# Nanobody variants against a bacterial plasmid stabilization protein

The surface that the nanobody covered on this bacterial plasmid stabilization protein was built from helices and neighbouring strands, with nonpolar side chains lying beside acidic ones. All structures and binding effects described here were computed, and none was measured.

Target sequence: MYKIFPYKKAVKYYESLDDKTAKRVNNAIEAISKNPFEGAHIKRLRGTHEGKYRYAVGDLRIVYRVNAEDKTILIEAIGPRGDIYK

Starting nanobody: EVQLVESGGGLVQPGRSLTLSCAASGFTISDLRVGWYRQAPGKQRELVAAIYGGDIFYADSVKGRFTISRDNAKNSIYLQMNSLRPEDTALYYCAALDFSTFKRYWGQGTQVTVSS

This is the structural model for those sequences.
Amino acid sequence: MYKIFPYKKAVKYYESLDDKTAKRVNNAIEAISKNPFEGAHIKRLRGTHEGKYRYAVGDLRIVYRVNAEDKTILIEAIGPRGDIYK
Amino acid sequence: EVQLVESGGGLVQPGRSLTLSCAASGFTISDLRVGWYRQAPGKQRELVAAIYGGDIFYADSVKGRFTISRDNAKNSIYLQMNSLRPEDTALYYCAALDFSTFKRYWGQGTQVTVSS
């Protein structure tokens, strides 16, 4: 399983969530840690976000990078679909 | 084993002050993001304040009235609550977030009641 390293803004957004939504994000993070590259909720990003992935949780997105050498997933942002890619 | 034990809750009059304490064991408080949540009856638990390194967060509803602090030597965190209002009445929980597992740990809570 991969180690998780969340960026500050991802942590702040996570801490603003109600308990039900936070649990859904926890389940998503666990799934990402087991297989960050493939799954129904996972897409590889292109363009200005090349080399990043996103995991879809309803209307939320978790944007991350993978450092395979360190087996670490860098959670760069969590947020609404419309806002997350900026 | 991570444990968080809150103390310092009680019944106070509006406008008064109260200090909550949280003693942590099973981890070093500087290693995790630690903070305070509260839950009023019939409401969702909400983040009140958090601290990690030099980064401090306050909810807008408590800014300027509440101060979070920590004492690394005592492995403890504190919430100084000034100018208390009836709407601050809640069960207050100490919490810690482990970034490597994205797991959040909770204390059992301490009741704060602000009543005239």

Residues are numbered sequentially along each chain, not by an antibody scheme. In the starting model, the binder's CDR3 laid Leu97 against target Tyr14, Phe99 against Pro6 and Val11, and Phe102 against Pro6 and Tyr14. Arg33 of CDR1 rested on target Val11 and Glu15, forming a salt bridge with the latter. From the framework, Gln44 met target Asp18, Arg45 paired with Asp19, and Leu47 lay on Glu15. Every swap was made in the binder and judged against the baseline, meaning the best design up to that point.

1. The swap p.Val34Ala shortened a CDR1 residue that had no steady contact with the target. It was predicted to be beneficial, and this design became the baseline. Ala34 made no lasting contact either, but in CDR3 Ser100 gained a backbone-to-backbone hydrogen bond with target Ile4, and Phe102 reached target Ile78. The effect was presumably indirect, with the smaller side chain letting CDR3 settle differently against the strands.

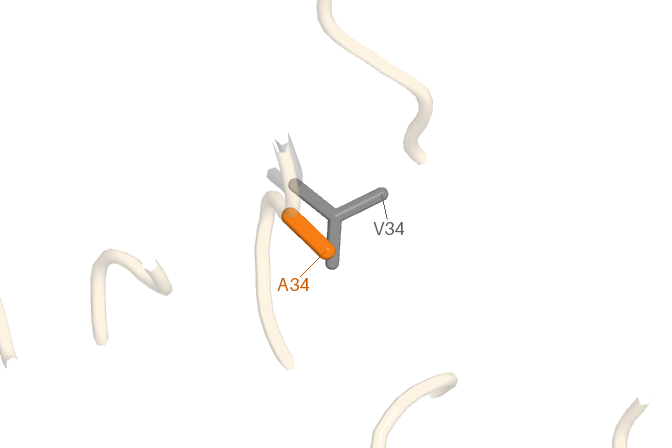
The site of p.Val34Ala, with the old side chain gray and the new one orange; target residues, blue in these close-ups, are here too distant to be drawn. Here and below, any dashes link polar atoms that lie close in one sampled model; some don't hold up in repeat predictions, and the text doesn't count them.

2. In p.Arg33Tyr, an aromatic ring replaced the CDR1 arginine that lay across target Val11 and paired with Glu15. The prediction was strongly deleterious, and the baseline stood. The variant could not be placed on the target with confidence. Tyrosine offers packing surface but no positive charge, so leaving Glu15 without its partner was a likely cause.

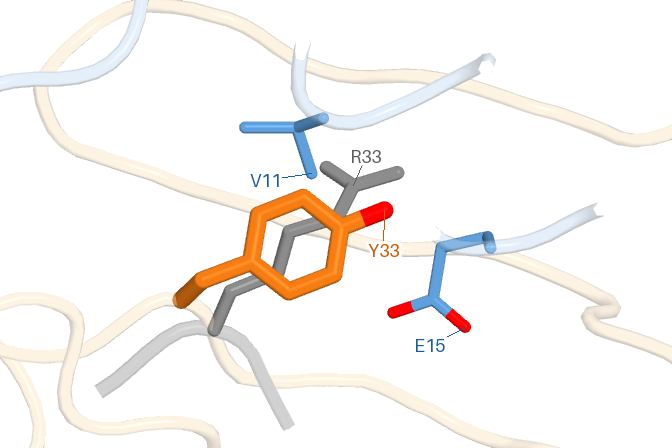
Close-up of p.Arg33Tyr with target Val11 and Glu15.

3. Thr101 in CDR3 only grazed target Ile29, and p.Thr101Met gave it a longer side chain. This was predicted to be deleterious and was not kept. Methionine merely brushed target Glu30, while the backbone bond between binder Ser100 and target Ile4 disappeared. The branched threonine may have helped hold the loop in the shape that this bond required.

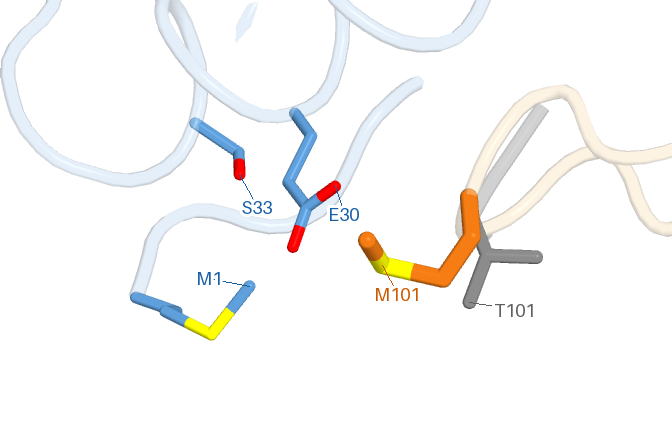
The swap p.Thr101Met beside target Met1, Glu30 and Ser33.

4. With p.Ser100Leu, the change fell on the CDR3 residue whose backbone bonded to that of target Ile4. The computed effect was deleterious, so serine stayed. Leucine kept only a glancing contact with Ile4, without the hydrogen bond. Although that bond used main-chain atoms, a small side chain probably fitted more easily so close to the strand.

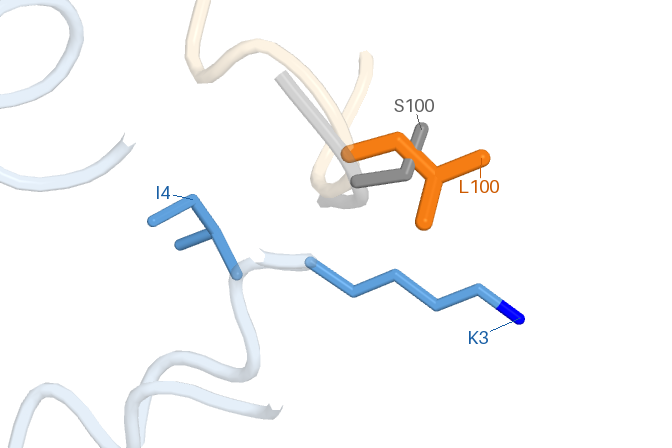
Target Lys3 and Ile4 around p.Ser100Leu.

5. Arg104 of CDR3 lay against target Tyr14 in the baseline, and p.Arg104Ser cut it to a short polar residue. The swap was predicted to be strongly deleterious and was dropped. No reliable binding geometry emerged. Arginine can lay its flat, positively charged guanidinium group against an aromatic ring, and serine presumably lacked both the reach and the chemistry to substitute.

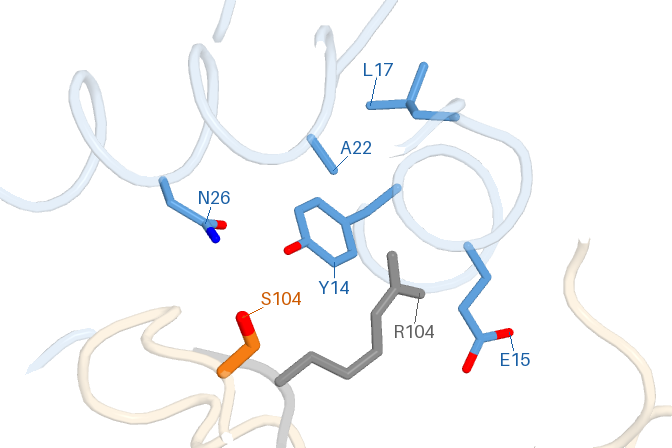
View of p.Arg104Ser with target Tyr14, Glu15, Leu17, Ala22 and Asn26.

6. The design carrying p.Ser100Trp put an indole on the residue that shared a backbone bond with target Ile4. It came out as deleterious in the prediction, leaving the baseline unchanged. Tryptophan leaned on target Lys3, and the bond to Ile4 was absent. The added packing apparently did not repay the cost of accommodating a large ring there.

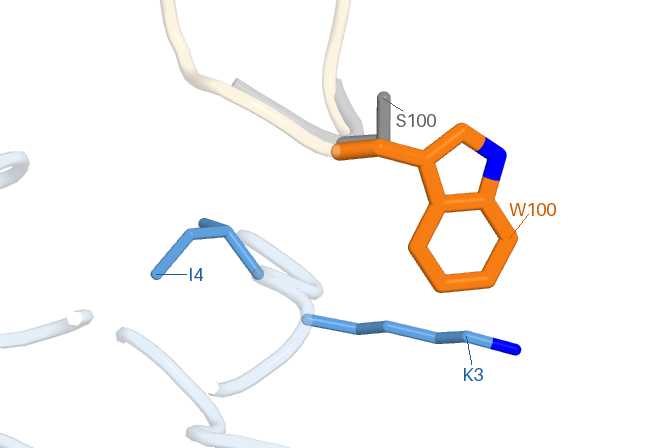
Close-up of p.Ser100Trp with target Lys3 and Ile4.

7. The swap p.Phe102Pro replaced the CDR3 ring that, in the baseline, sat among target Ile4, Pro6, Tyr14, Ile29 and Ile78. A strongly deleterious effect was predicted, and phenylalanine was retained. The modelled complex was too uncertain for contacts to be assigned. Proline probably could not fill this hydrophobic patch between helices and strands, and it may also have distorted the loop.

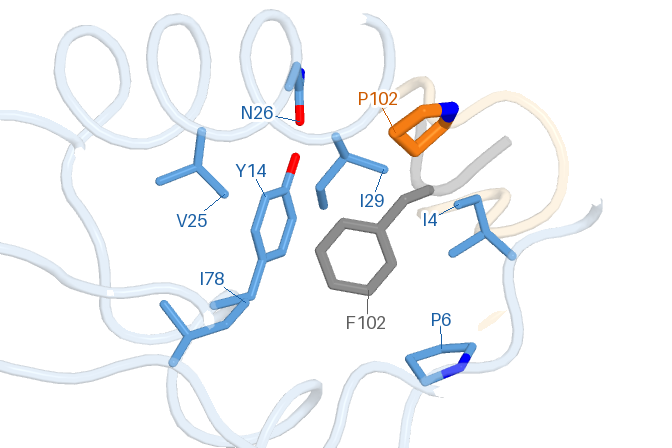
The site of p.Phe102Pro among target residues including Ile4, Pro6, Tyr14, Ile29 and Ile78.

8. At the same position, p.Phe102His presented an imidazole to the nonpolar cluster around target Pro6 and Tyr14 that phenylalanine had occupied. This too was predicted to be strongly deleterious and was set aside. The binder again found no dependable placement. Histidine is aromatic but smaller and more polar, which suggested that the patch needed hydrophobic bulk as well as a flat shape.

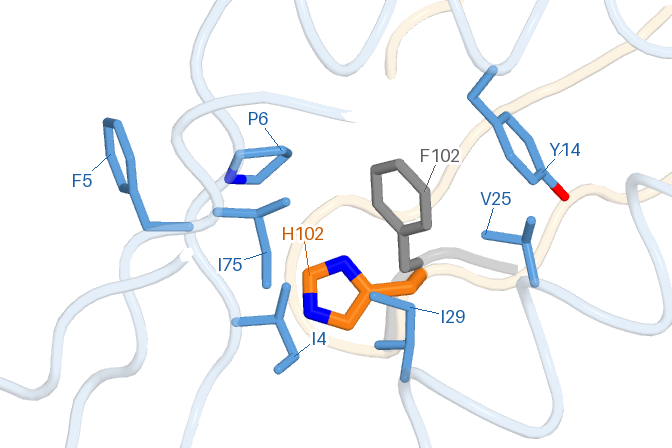
The p.Phe102His variant laid onto the earlier design's pose, with target residues including Ile4, Pro6, Tyr14 and Ile29.

9. In p.Arg104Trp, a large aromatic side chain took the place of the arginine resting on target Tyr14. The predicted effect was strongly deleterious, so arginine remained. There was no trustworthy pose to inspect. Tryptophan can stack on tyrosine in principle, but it is uncharged and rigid, and size alone seemingly could not reproduce what arginine supplied.

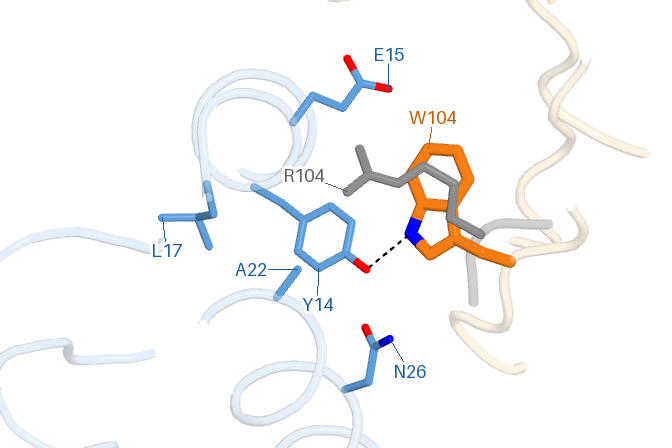
Target Tyr14, Glu15, Leu17, Ala22 and Asn26 around p.Arg104Trp.

10. Over in CDR2, p.Asp55Tyr replaced an aspartate that formed a salt bridge with target Lys8 in the baseline. The swap was computed to be strongly deleterious and went no further. How this variant would sit on the target was unresolved. Loss of the negative charge near Lys8 was a plausible cause, though the bulk of tyrosine could also have contributed.

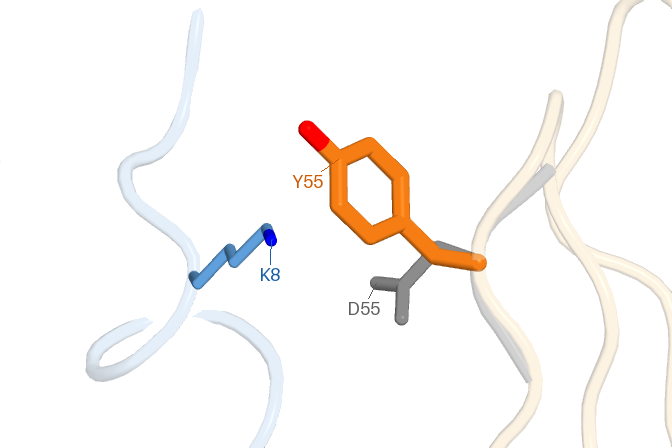
The p.Asp55Tyr variant laid onto the earlier design's pose, with target Lys8.

11. With p.Phe102Val, a compact aliphatic residue replaced the ring that spanned target Ile4, Pro6, Tyr14, Ile29 and Ile78. The prediction was strongly deleterious, and the baseline held. No convincing arrangement of the complex resulted. Taken with proline and histidine, valine suggested that being nonpolar was insufficient without the reach and breadth of the phenyl ring.

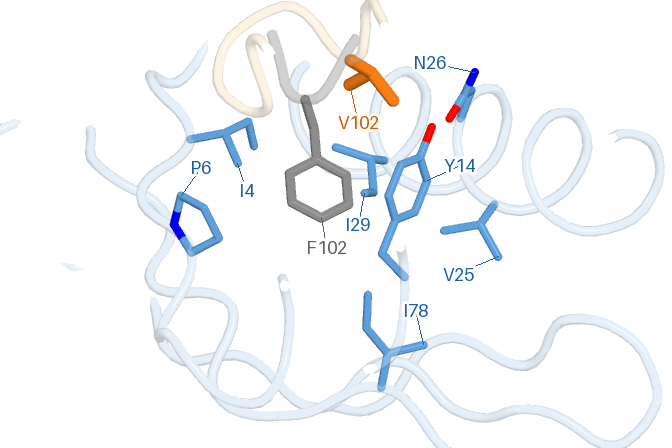
Close-up of p.Phe102Val with target residues including Ile4, Pro6, Tyr14, Ile29 and Ile78.

12. The swap p.Asp31Ser removed a charge from a CDR1 position with no persistent target contact. It was predicted to be neutral and was not carried forward. Serine likewise stayed out of the interface, so the charge here seemed to matter little.

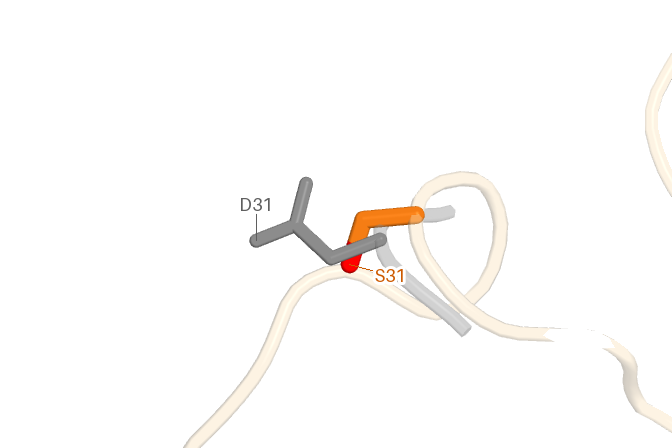
The site of p.Asp31Ser, with no target residue near enough to be drawn.

13. Phe99 of CDR3 lay on target Pro6 and Val11, and p.Phe99Leu exchanged its ring for a branched aliphatic side chain. This was predicted to be strongly beneficial, and the design, now carrying Ala34 and Leu99, became the baseline. Leucine touched the same target residues, so the contacts alone did not explain the gain. Perhaps its smaller, more adaptable shape sat more comfortably against proline and valine.

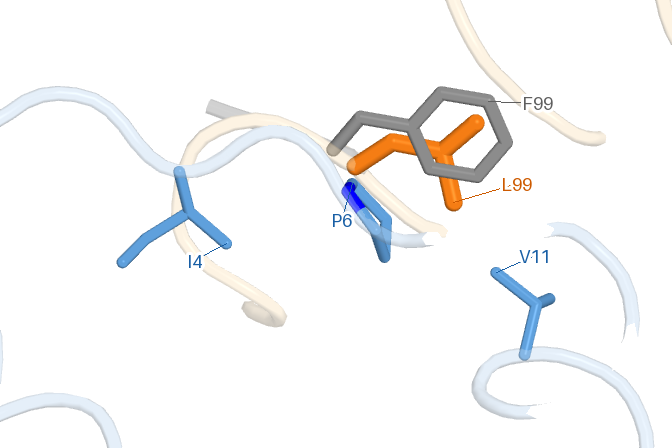
View of p.Phe99Leu with target Ile4, Pro6 and Val11.

14. On the new baseline, p.Leu32Tyr enlarged a CDR1 residue that did not steadily engage the target. The computed effect was neutral, and leucine was kept. Tyrosine picked up no stable contact, consistent with a position outside the binding surface.

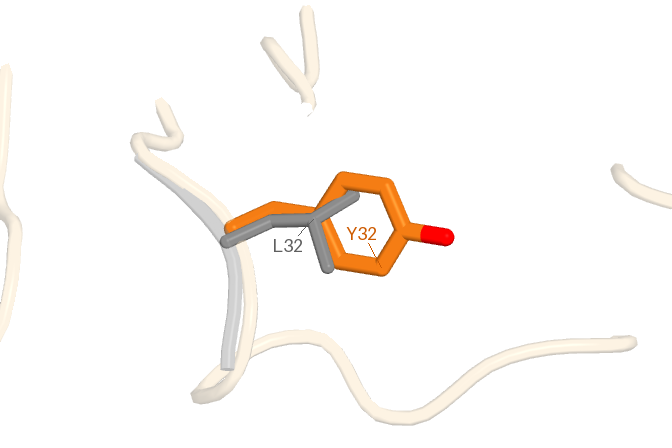
The site of p.Leu32Tyr, with no target residue close enough to be shown.

15. The swap p.Arg104Glu reversed the charge of the CDR3 residue lying against target Tyr14. It was predicted to be strongly deleterious and was discarded. Glutamate still touched Tyr14 and even hydrogen-bonded to it, but the binder shifted and its Phe102 lost contact with target Ile78. A negative charge may have been unwelcome near target Glu15, and the new bond apparently could not offset the disturbed packing.

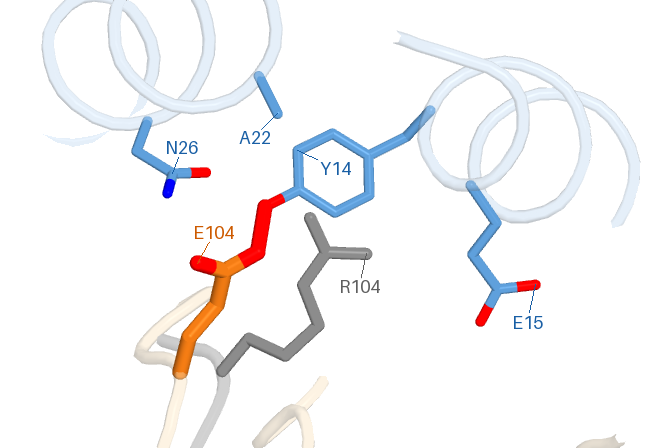
Close-up of p.Arg104Glu with target Tyr14, Glu15, Ala22 and Asn26.

16. In p.Ser100Phe, a phenyl ring was introduced where serine made its backbone bond to target Ile4. A deleterious effect was predicted, and the baseline stayed. Phenylalanine lay against target Lys3 and Phe5 in place of that bond. Elsewhere, binder Leu97 gained contact with target Glu15, and binder Phe102 formed a backbone hydrogen bond to target Asn26. These additions probably reflected a loop rearranged around the ring without fitting any better.

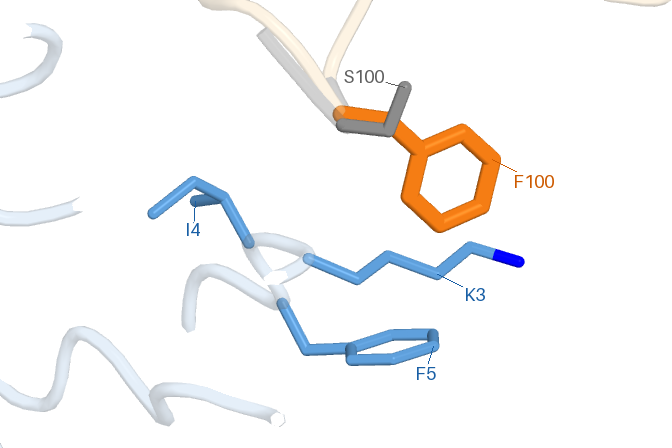
Target Lys3, Ile4 and Phe5 around p.Ser100Phe.

17. The design with p.Ser100Tyr placed a phenol at the same backbone contact with target Ile4. The swap was predicted to be deleterious and was not adopted. This time the hydrogen bond survived, so its loss could not account for every result at this position. The contacts gave no clear explanation, but all the replacements were much larger than serine, making bulk the likeliest shared cost.

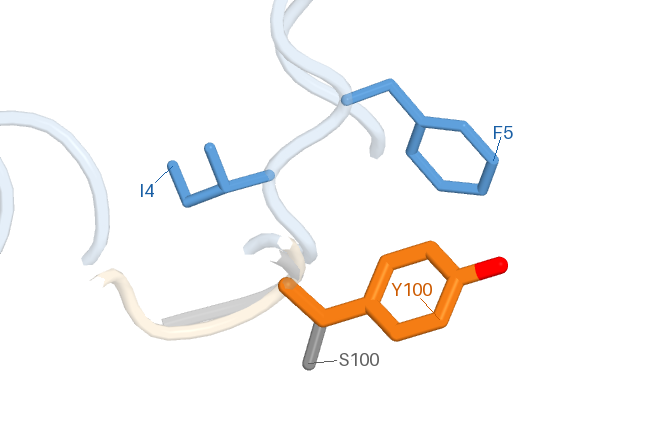
The swap p.Ser100Tyr beside target Ile4 and Phe5.

18. With p.Arg104Lys, an amine replaced the guanidinium of the residue resting on target Tyr14. The predicted effect was deleterious, though milder than for the other swaps here, and arginine was retained. Lysine only skimmed Tyr14, and binder Phe102 lost its contact with target Ile78. Positive charge thus seemed to supply part of what was needed, with the flat guanidinium probably providing the packing on the ring.

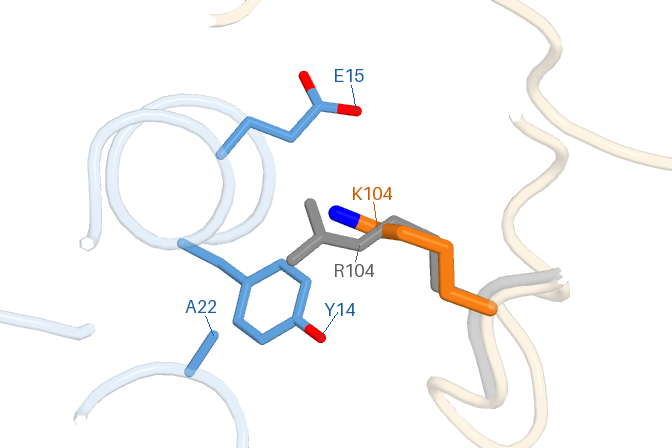
View of p.Arg104Lys with target Tyr14, Glu15 and Ala22.

The best design of the series came from design 13 and carried p.Val34Ala and p.Phe99Leu. It was predicted to bind far better than the starting nanobody, and its interface was modelled with confidence.

Final nanobody: EVQLVESGGGLVQPGRSLTLSCAASGFTISDLRAGWYRQAPGKQRELVAAIYGGDIFYADSVKGRFTISRDNAKNSIYLQMNSLRPEDTALYYCAALDLSTFKRYWGQGTQVTVSS

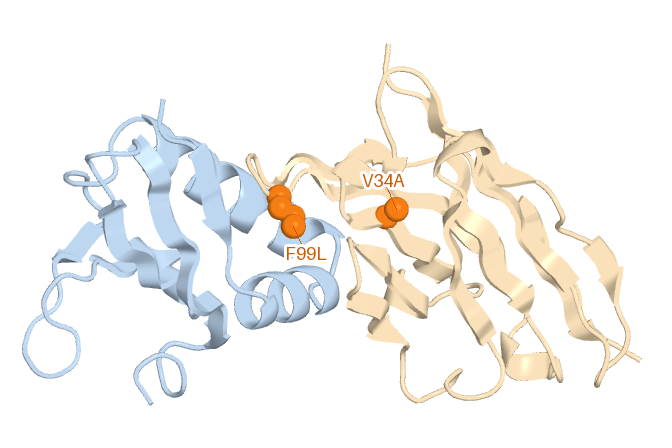
The whole final complex, with the target pale blue, the binder pale orange and the side chains that differ from the start as orange spheres.

Against this target, the predictions favored a CDR3 fitted closely to the nonpolar surface between helices and strands. Binder position 102 needed a large hydrophobic ring to span target Ile4, Pro6, Tyr14, Ile29 and Ile78, whereas position 99 did much better with leucine than phenylalanine on Pro6 and Val11. Arginine was preferred at 104, where it joined binder Leu97 on target Tyr14. A small serine at 100 and threonine at 101 suited the backbone pairing with target Ile4, and alanine at 34 appeared to help indirectly.

Around this core, the predictions favored complementary charges: binder Arg33 for target Glu15, and binder Asp55, although its salt bridge to target Lys8 was not among the final model's contacts. Framework Gln44, Arg45 and Leu47 also met the target but were never varied, while the swaps at binder positions 31 and 32 made little difference. The changes to avoid, by these predictions, were bulk at 100, methionine at 101, smaller or more polar residues at 102, tyrosine in place of the charges at 33 and 55, and substitutes for arginine at 104, even lysine.